Designing a minibinder against a DUF3343 domain-containing protein

The target was a DUF3343 domain-containing protein from Bacillota, or possibly one domain of it, with this sequence: MKCIVTFHTIADAMHMEALCGEAKIPGRLIPVPRELSSGCGISWASEVDQEDNLKTLIEREDFDIESMVLL

The binder began as this sequence of 78 residues: SREEDRRIIFKAIEELGEKLERLKAEGSSEEIEERIRRFEELQEEFKENAGAEFEALAQLWHKMLRRVWEIEELLAAQ

Folding the sequences together gives this model.
Amino acid sequence: MKCIVTFHTIADAMHMEALCGEAKIPGRLIPVPRELSSGCGISWASEVDQEDNLKTLIEREDFDIESMVLL
Amino acid sequence: SREEDRRIIFKAIEELGEKLERLKAEGSSEEIEERIRRFEELQEEFKENAGAEFEALAQLWHKMLRRVWEIEELLAAQ
Repeated sequence: MKCIVTFHTIADAMHMEALCGEAKIPGRLIPVPRELSSGCGISWASEVDQEDNLKTLIEREDFDIESMVLL
Repeated sequence: SREEDRRIIFKAIEELGEKLERLKAEGSSEEIEERIRRFEELQEEFKENAGAEFEALAQLWHKMLRRVWEIEELLAAQ
């Protein structure tokens, strides 16, 4: 099971990768899984144990994500 | 800011280049080499158009990222 974040734009996906790198949140950019749809086609994937870290980062940065899903 | 966005995309593209170099060491095939050639063409296009609008550069980054994903998938299938 993975924690998947989707984004409105390519720029948002790029910024999420940079922020996760700075915060040392392990994960990577992947194609949006077939079960989901997304405007930009890029998603961030971390292990499920990073969900709280991702939520904290998103809130701190006032980051406007498209969605967050456990798959 | 536009300057911060440009800094981020230049760094992102540099990091993809470093990733590609590491992938080259993991294995090779005709299909992998074709994706590497395409990535390197995109990398050259980026260098030639470094003054372009952020959106154009972000699209180049996205195309380069897709080649990395394709190479990773091909390597995993070996």

Nothing here rests on a binding measurement; every structure and every effect is a prediction.

1. The first design carried p.His62Trp, in helix 3 of the binder, and the change was predicted to be tolerated, with no real gain or loss. His62 had rested against the target's Ile10 and Ile42, and the tryptophan lay against the same residues. There seemed to be room for a larger ring, but it found no new partner. The starting sequence remained the best design so far.

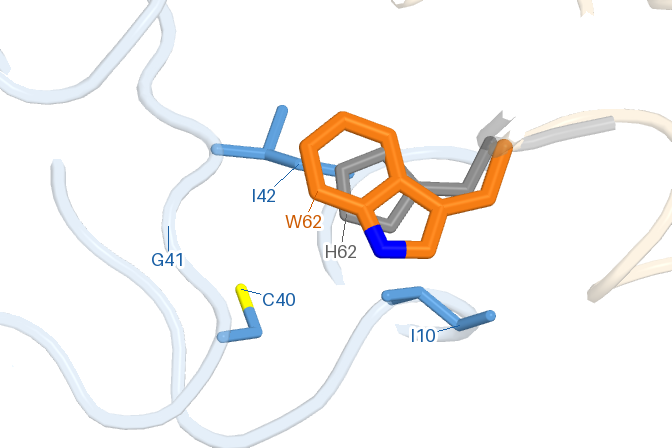
The binder change p.His62Trp, with the old side chain in gray, the new one in orange, and the target's Ile10, Cys40, Gly41 and Ile42 in blue. Here and below, any dashes link polar atoms that lie close in one sampled model; the text counts only contacts that most of the models share.

2. In helix 1, p.Leu20Val was predicted to be advantageous. Neither the leucine nor the smaller, branched valine kept up a contact with the target, so the interface offered no direct explanation. An effect on how the binder's own helices fitted together was one possibility. This became the best design so far, and Val20 was carried forward.

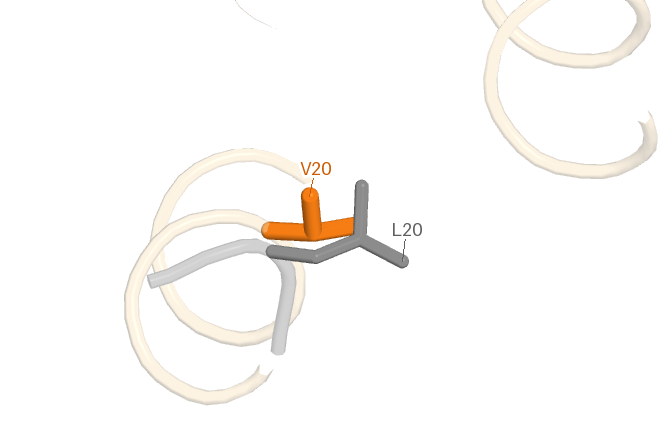
The binder change p.Leu20Val, with no target residue near enough to be drawn.

3. Next came p.Trp69Gln, in helix 3, which was predicted to be severely damaging. Trp69 had made a hydrogen bond to the backbone of the target's Leu29 while lying against Leu29, Ile30, Pro31 and Ile42. With glutamine, the binder could not be placed reliably on the target. Glutamine can also donate a hydrogen bond, so the likely problem was the loss of the broad ring, which both covered a nonpolar patch and held the donor in position. Trp69 stayed.

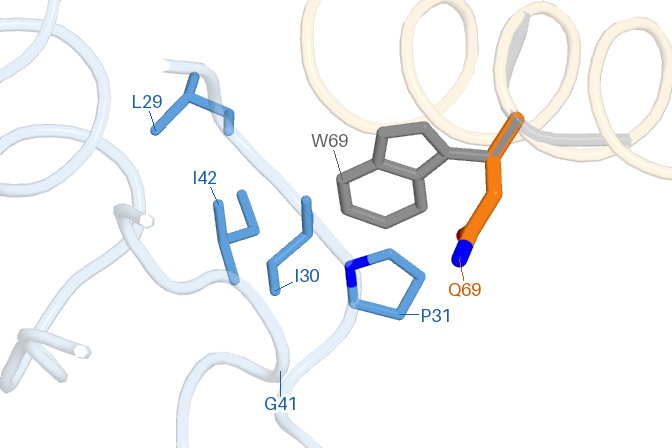
The p.Trp69Gln variant laid onto the earlier design's pose, beside the target's Leu29, Ile30, Pro31, Gly41 and Ile42.

4. Near the start of helix 1, p.Asp5Asn was predicted to be tolerated, leaving the design about level with the best so far. Aspartate had formed a hydrogen bond with the target's His15, and asparagine did the same. The two are similar in shape, but asparagine is neutral, which suggested that this contact did not need a negative charge. The change was not kept.

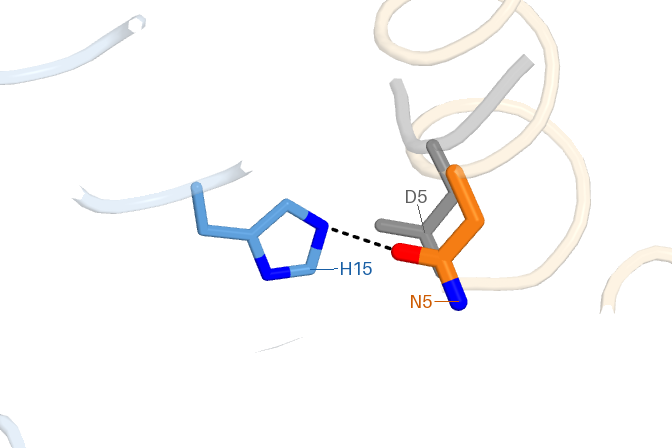
The binder change p.Asp5Asn next to the target's His15.

5. The change p.Trp61Tyr, in helix 3, was predicted to be damaging. Trp61 had spanned the target's Ile10, Met14, Leu29 and Ile42. Tyrosine held on to Ile10 and Met14 but lost Leu29 and Ile42, and a new contact between the binder's Ala58 and the target's Ile10 did not make up the difference. The smaller ring apparently could not bridge from the target's helical residues to its strands. Tryptophan was retained.

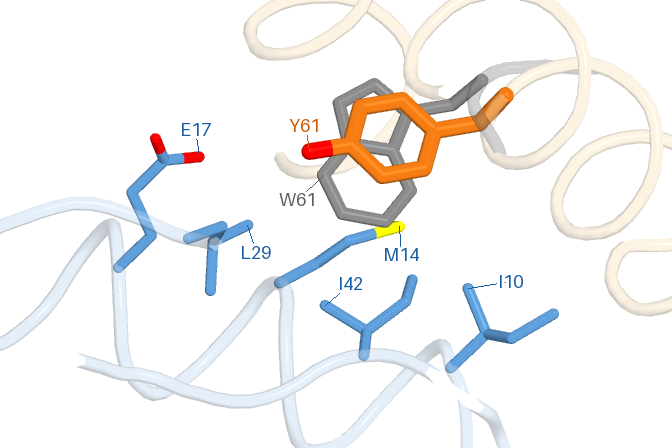
The binder change p.Trp61Tyr among the target's Ile10, Met14, Glu17, Leu29 and Ile42.

6. One turn further along helix 3, p.Leu65Phe was predicted to be strongly damaging. Leu65 had touched the target's Leu29 and Ile42, and phenylalanine reached Ile30 and Pro31 as well. However, the binder's Trp69 lost its backbone hydrogen bond to Leu29 and its packing against Leu29 and Ile42, while picking up the target's Arg28. The binder's Ala58 also met the target's Ile10. The bulky new ring probably crowded Trp69 out of position, at a cost greater than the added contacts were worth. The change was dropped.

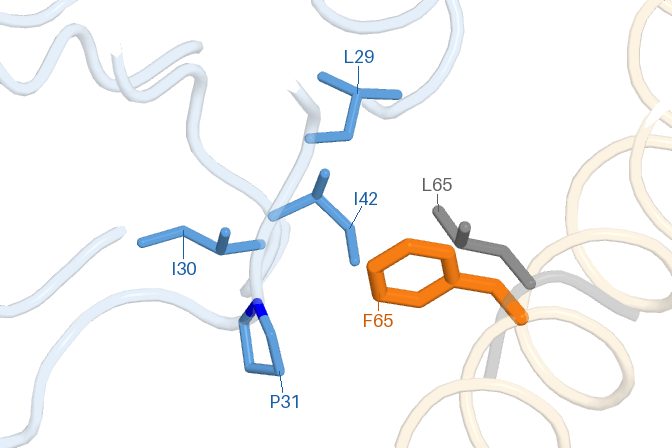
The binder change p.Leu65Phe with the target's Leu29, Ile30, Pro31 and Ile42.

7. Toward the end of helix 3, the prediction for p.Glu72Trp was that it would be highly damaging. Glu72 had formed a salt bridge with the target's Arg28, and the variant gave no trustworthy arrangement of the complex. Losing the charge pair was a plausible cause, although the bulk of tryptophan could also have been responsible, and this design could not separate the two. Glu72 stayed.

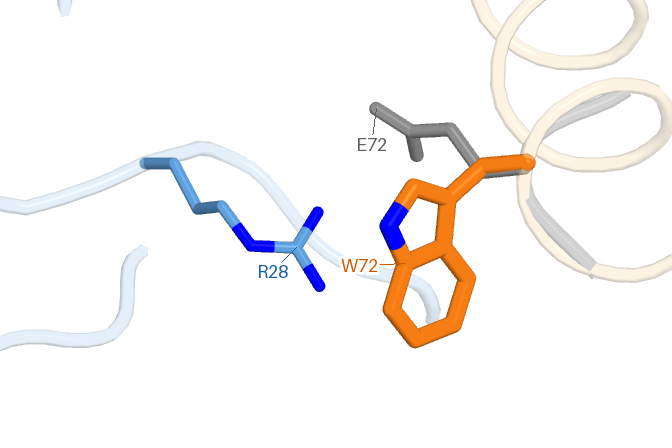
The p.Glu72Trp variant laid onto the earlier design's pose, near the target's Arg28.

8. Back in helix 1, p.Ile13Val was predicted to be advantageous. The residue had no lasting contact with the target before or after, so contacts did not explain the gain. Valine keeps the branching of isoleucine with one carbon fewer, and the trim may have eased packing within the binder. This design, with both Val13 and Val20, became the best design so far.

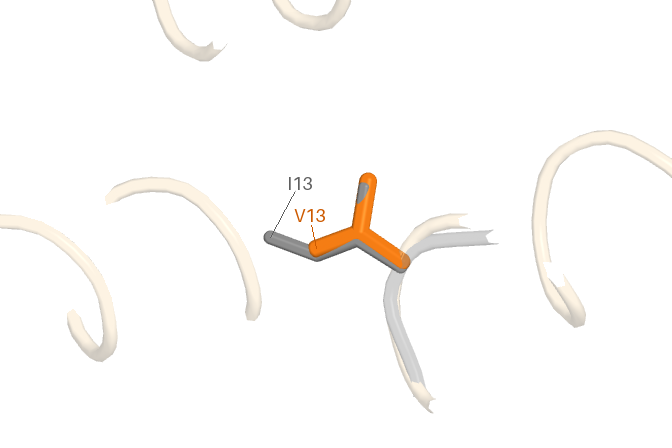
The binder change p.Ile13Val, with no target residue within drawing distance.

9. On this new background, p.Trp69Gln was tried again and was predicted to be very damaging. The tryptophan had still been hydrogen-bonded to the backbone of the target's Leu29 and in contact with Leu29, Ile30, Pro31 and Ile42. Without it, the binder's position was again uncertain. Whatever Val13 contributed, it did not make Trp69 dispensable, and the change was discarded.

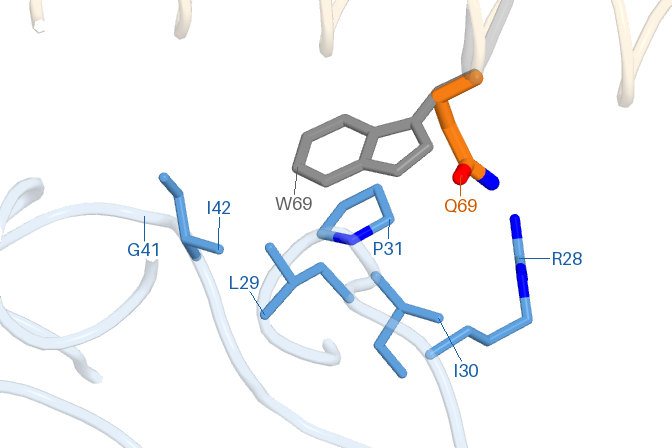
The p.Trp69Gln variant superimposed on the earlier design's pose, with the target's Arg28 through Pro31, Gly41 and Ile42.

10. The change p.Leu65Phe also came up again, and it was predicted to be severely damaging. As before, phenylalanine added the target's Ile30 and Pro31 to the leucine's partners, Leu29 and Ile42. The binder's Trp69 gained contact with Arg28 but gave up both its hydrogen bond and its packing with Leu29. Elsewhere, the binder's Ile8 reached the target's Ala18, and the binder's Phe54 left the target's Met14. The recurring disturbance of Trp69 strengthened the case for crowding, and Leu65 was kept.

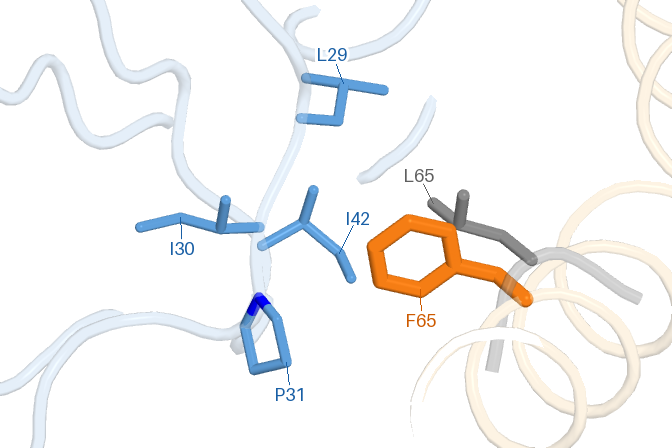
The binder change p.Leu65Phe facing the target's Leu29, Ile30, Pro31 and Ile42.

11. A design with p.His62Leu, in helix 3, was predicted to be strongly damaging. Leucine met the target's Ile10 and Ile42 just as histidine had, and the only contact lost was between the binder's Leu65 and Ile42. That hardly accounted for so large an effect. Since tryptophan had been tolerated here, the position may favor a flat ring, or a side chain with a polar nitrogen, over a branched aliphatic group. His62 remained.

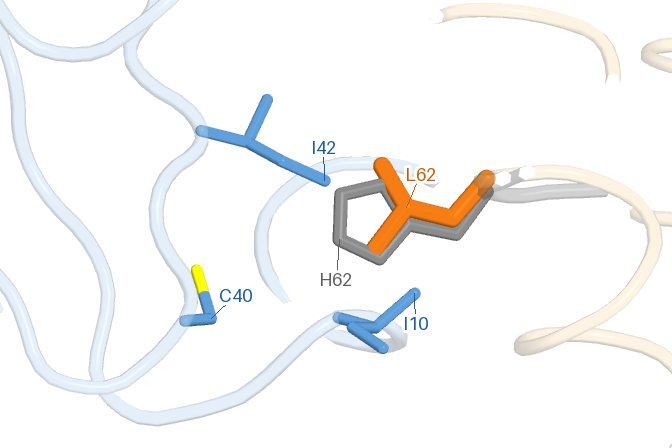
The binder change p.His62Leu beside the target's Ile10, Cys40 and Ile42.

12. In helix 1, p.Ile9Arg was predicted to be highly damaging. Ile9 had leaned on the target's Met14, and with arginine no dependable binding mode emerged. Met14 was also surrounded by the binder's Ile8, Phe54 and Trp61, so a long, charged side chain was probably a poor match for this nonpolar cluster. The change was set aside.

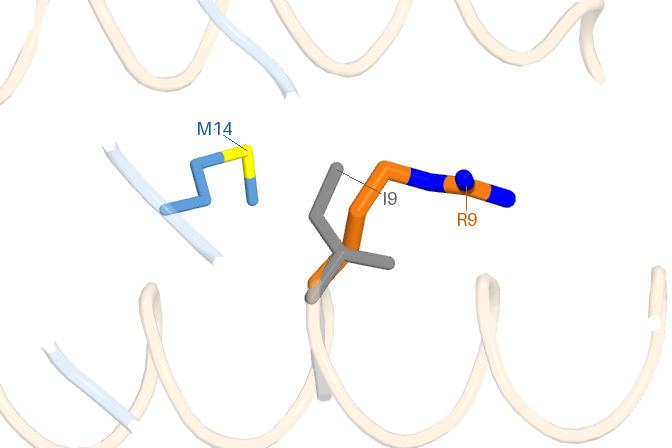
The binder change p.Ile9Arg next to the target's Met14.

13. The next design carried p.Leu65Val, in helix 3, a change predicted to be very damaging. Whereas leucine had reached the target's Leu29 and Ile42, valine made no persistent contact with the target. It was presumably too short to fill the space, and its branching close to the backbone also suits a helix less well. The best design so far was unchanged.

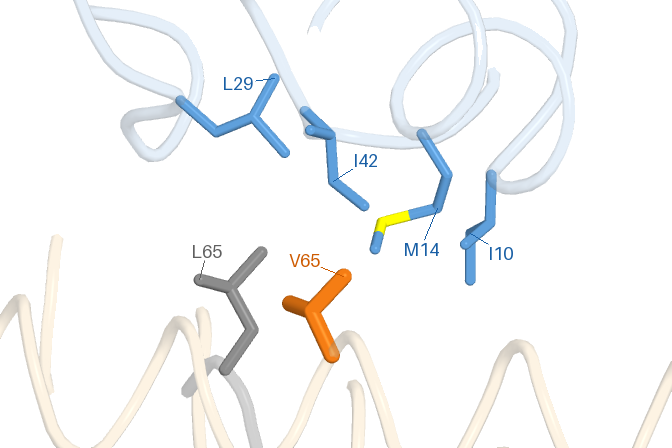
The binder change p.Leu65Val with the target's Ile10, Met14, Leu29 and Ile42.

14. At the same position, p.Leu65Lys was predicted to be severely damaging. In place of leucine's packing against the target's Leu29 and Ile42, lysine only grazed Glu17 and Leu29. The binder's Ile8 gained contact with the target's Ala18, while the binder's Phe54 lost the target's Met14. Lysine formed no salt bridge with Glu17, so it likely brought an uncompensated charge into a nonpolar site. Leucine was retained.

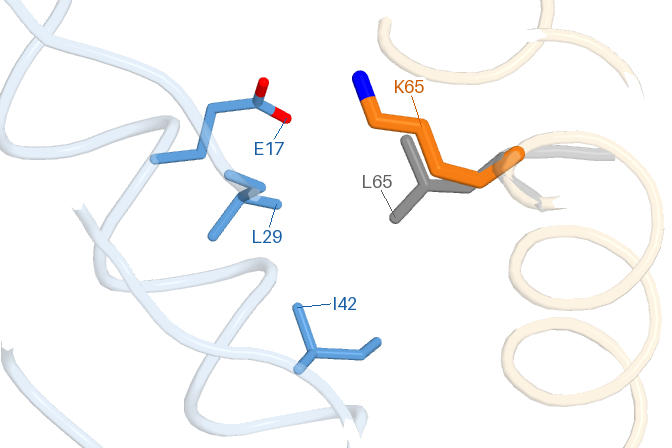
The binder change p.Leu65Lys near the target's Glu17, Leu29 and Ile42.

15. The helix 1 change p.Ile8Val was predicted to be tolerated, making essentially no difference. Isoleucine had sat against the target's Met14 and His15, and valine preserved both contacts. A slightly smaller nonpolar side chain seemed sufficient for this stretch of the target's helix. With no gain, the best design so far kept Ile8.

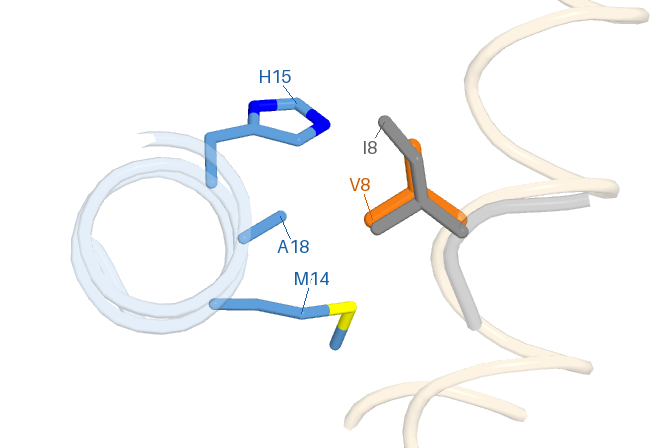
The binder change p.Ile8Val alongside the target's Met14, His15 and Ala18.

16. In helix 3, p.Trp69Arg was predicted to be strongly damaging. Tryptophan's hydrogen bond to the target's Leu29 backbone and its cover of Leu29, Ile30, Pro31 and Ile42 gave way to a complex that could not be modelled with confidence. Arginine is large and donates hydrogen bonds, but it is also flexible and positively charged. That probably suited neither the nonpolar patch nor the target's nearby Arg28, and the change was not kept.

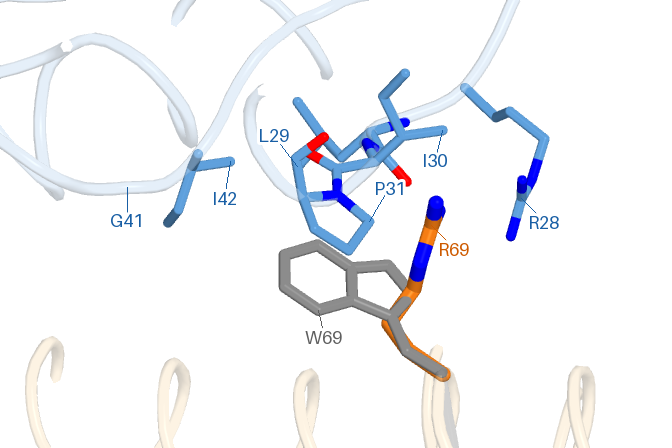
The p.Trp69Arg variant laid onto the earlier design's pose, with the target's Arg28 through Pro31, Gly41 and Ile42.

17. With p.Ile8Gly, in helix 1, the effect was predicted to be damaging. Isoleucine had engaged the target's Met14 and His15, whereas glycine merely brushed Met14. The binder's Asp5 also lost its hydrogen bond to His15, and its Phe54 lost contact with Met14. Given that valine had been tolerated, the position appeared to need some nonpolar bulk, and the flexibility of glycine may also have loosened the helix. Ile8 stayed.

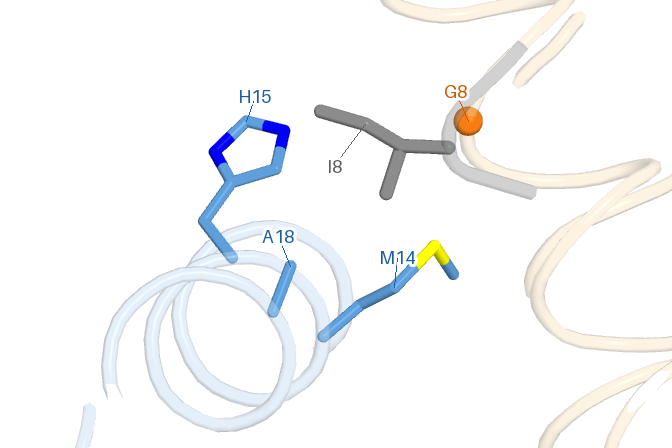
The binder change p.Ile8Gly alongside the target's Met14, His15 and Ala18.

18. The change p.Trp69Leu, in helix 3, was predicted to be highly damaging. Trp69 had covered the target's Leu29, Ile30, Pro31 and Ile42, but the leucine variant found no convincing placement. Leucine is nonpolar, yet its side chain is smaller and cannot donate a hydrogen bond to the Leu29 backbone. Taken with glutamine and arginine, it suggested that the site favored a broad aromatic surface and a donor in the same side chain. The change was discarded.

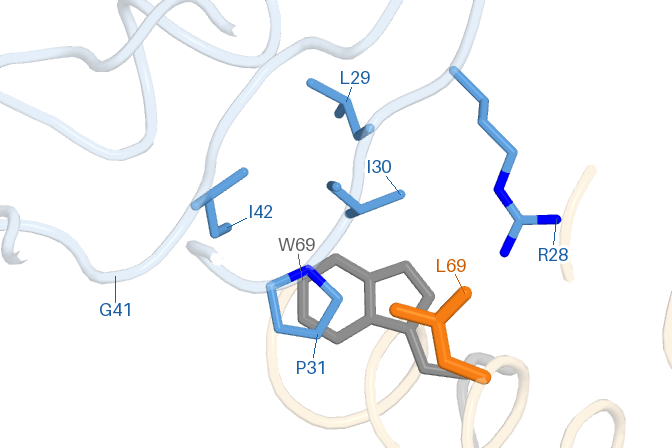
The binder change p.Trp69Leu with the target's Arg28 through Pro31, Gly41 and Ile42.

The best design overall was design 8, carrying p.Ile13Val + p.Leu20Val. It was predicted to be far better than the starting design, and its interface was modelled with confidence. Its sequence was: SREEDRRIIFKAVEELGEKVERLKAEGSSEEIEERIRRFEELQEEFKENAGAEFEALAQLWHKMLRRVWEIEELLAAQ

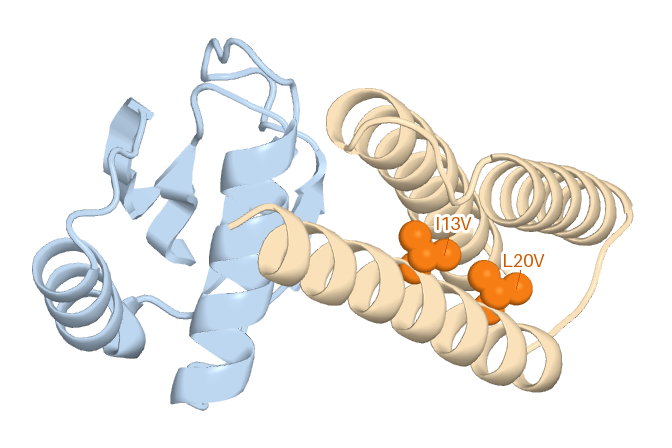
The whole final complex, with the target in pale blue, the binder in pale orange, and the side chains from p.Ile13Val + p.Leu20Val as orange spheres.

Against this target, the predictions favored a closely fitted, largely nonpolar face on binder helix 3. Trp69 covered the target's Leu29 to Pro31 and Ile42 while bonding to the Leu29 backbone, and glutamine, arginine and leucine were all very poor substitutes. Trp61 bridged the target's Met14 and its strands better than tyrosine did. Binder position 65 favored leucine, with phenylalanine apparently too large, valine too short and lysine too polar. Position 62 accepted histidine or tryptophan but not leucine, and Glu72, paired with the target's Arg28, was much preferred to tryptophan.

On binder helix 1, the predictions favored nonpolar side chains against the target's Met14: isoleucine or valine at position 8, and isoleucine at position 9. Either aspartate or asparagine at position 5 served as a partner for the target's His15. The things to avoid were positive charge at binder positions 9, 65 and 69, glycine at position 8, and extra bulk that disturbed Trp69. Both predicted gains came from valines, at binder positions 13 and 20, that made no steady contact with the target, so the favored route was to preserve the contact residues and make small adjustments away from them.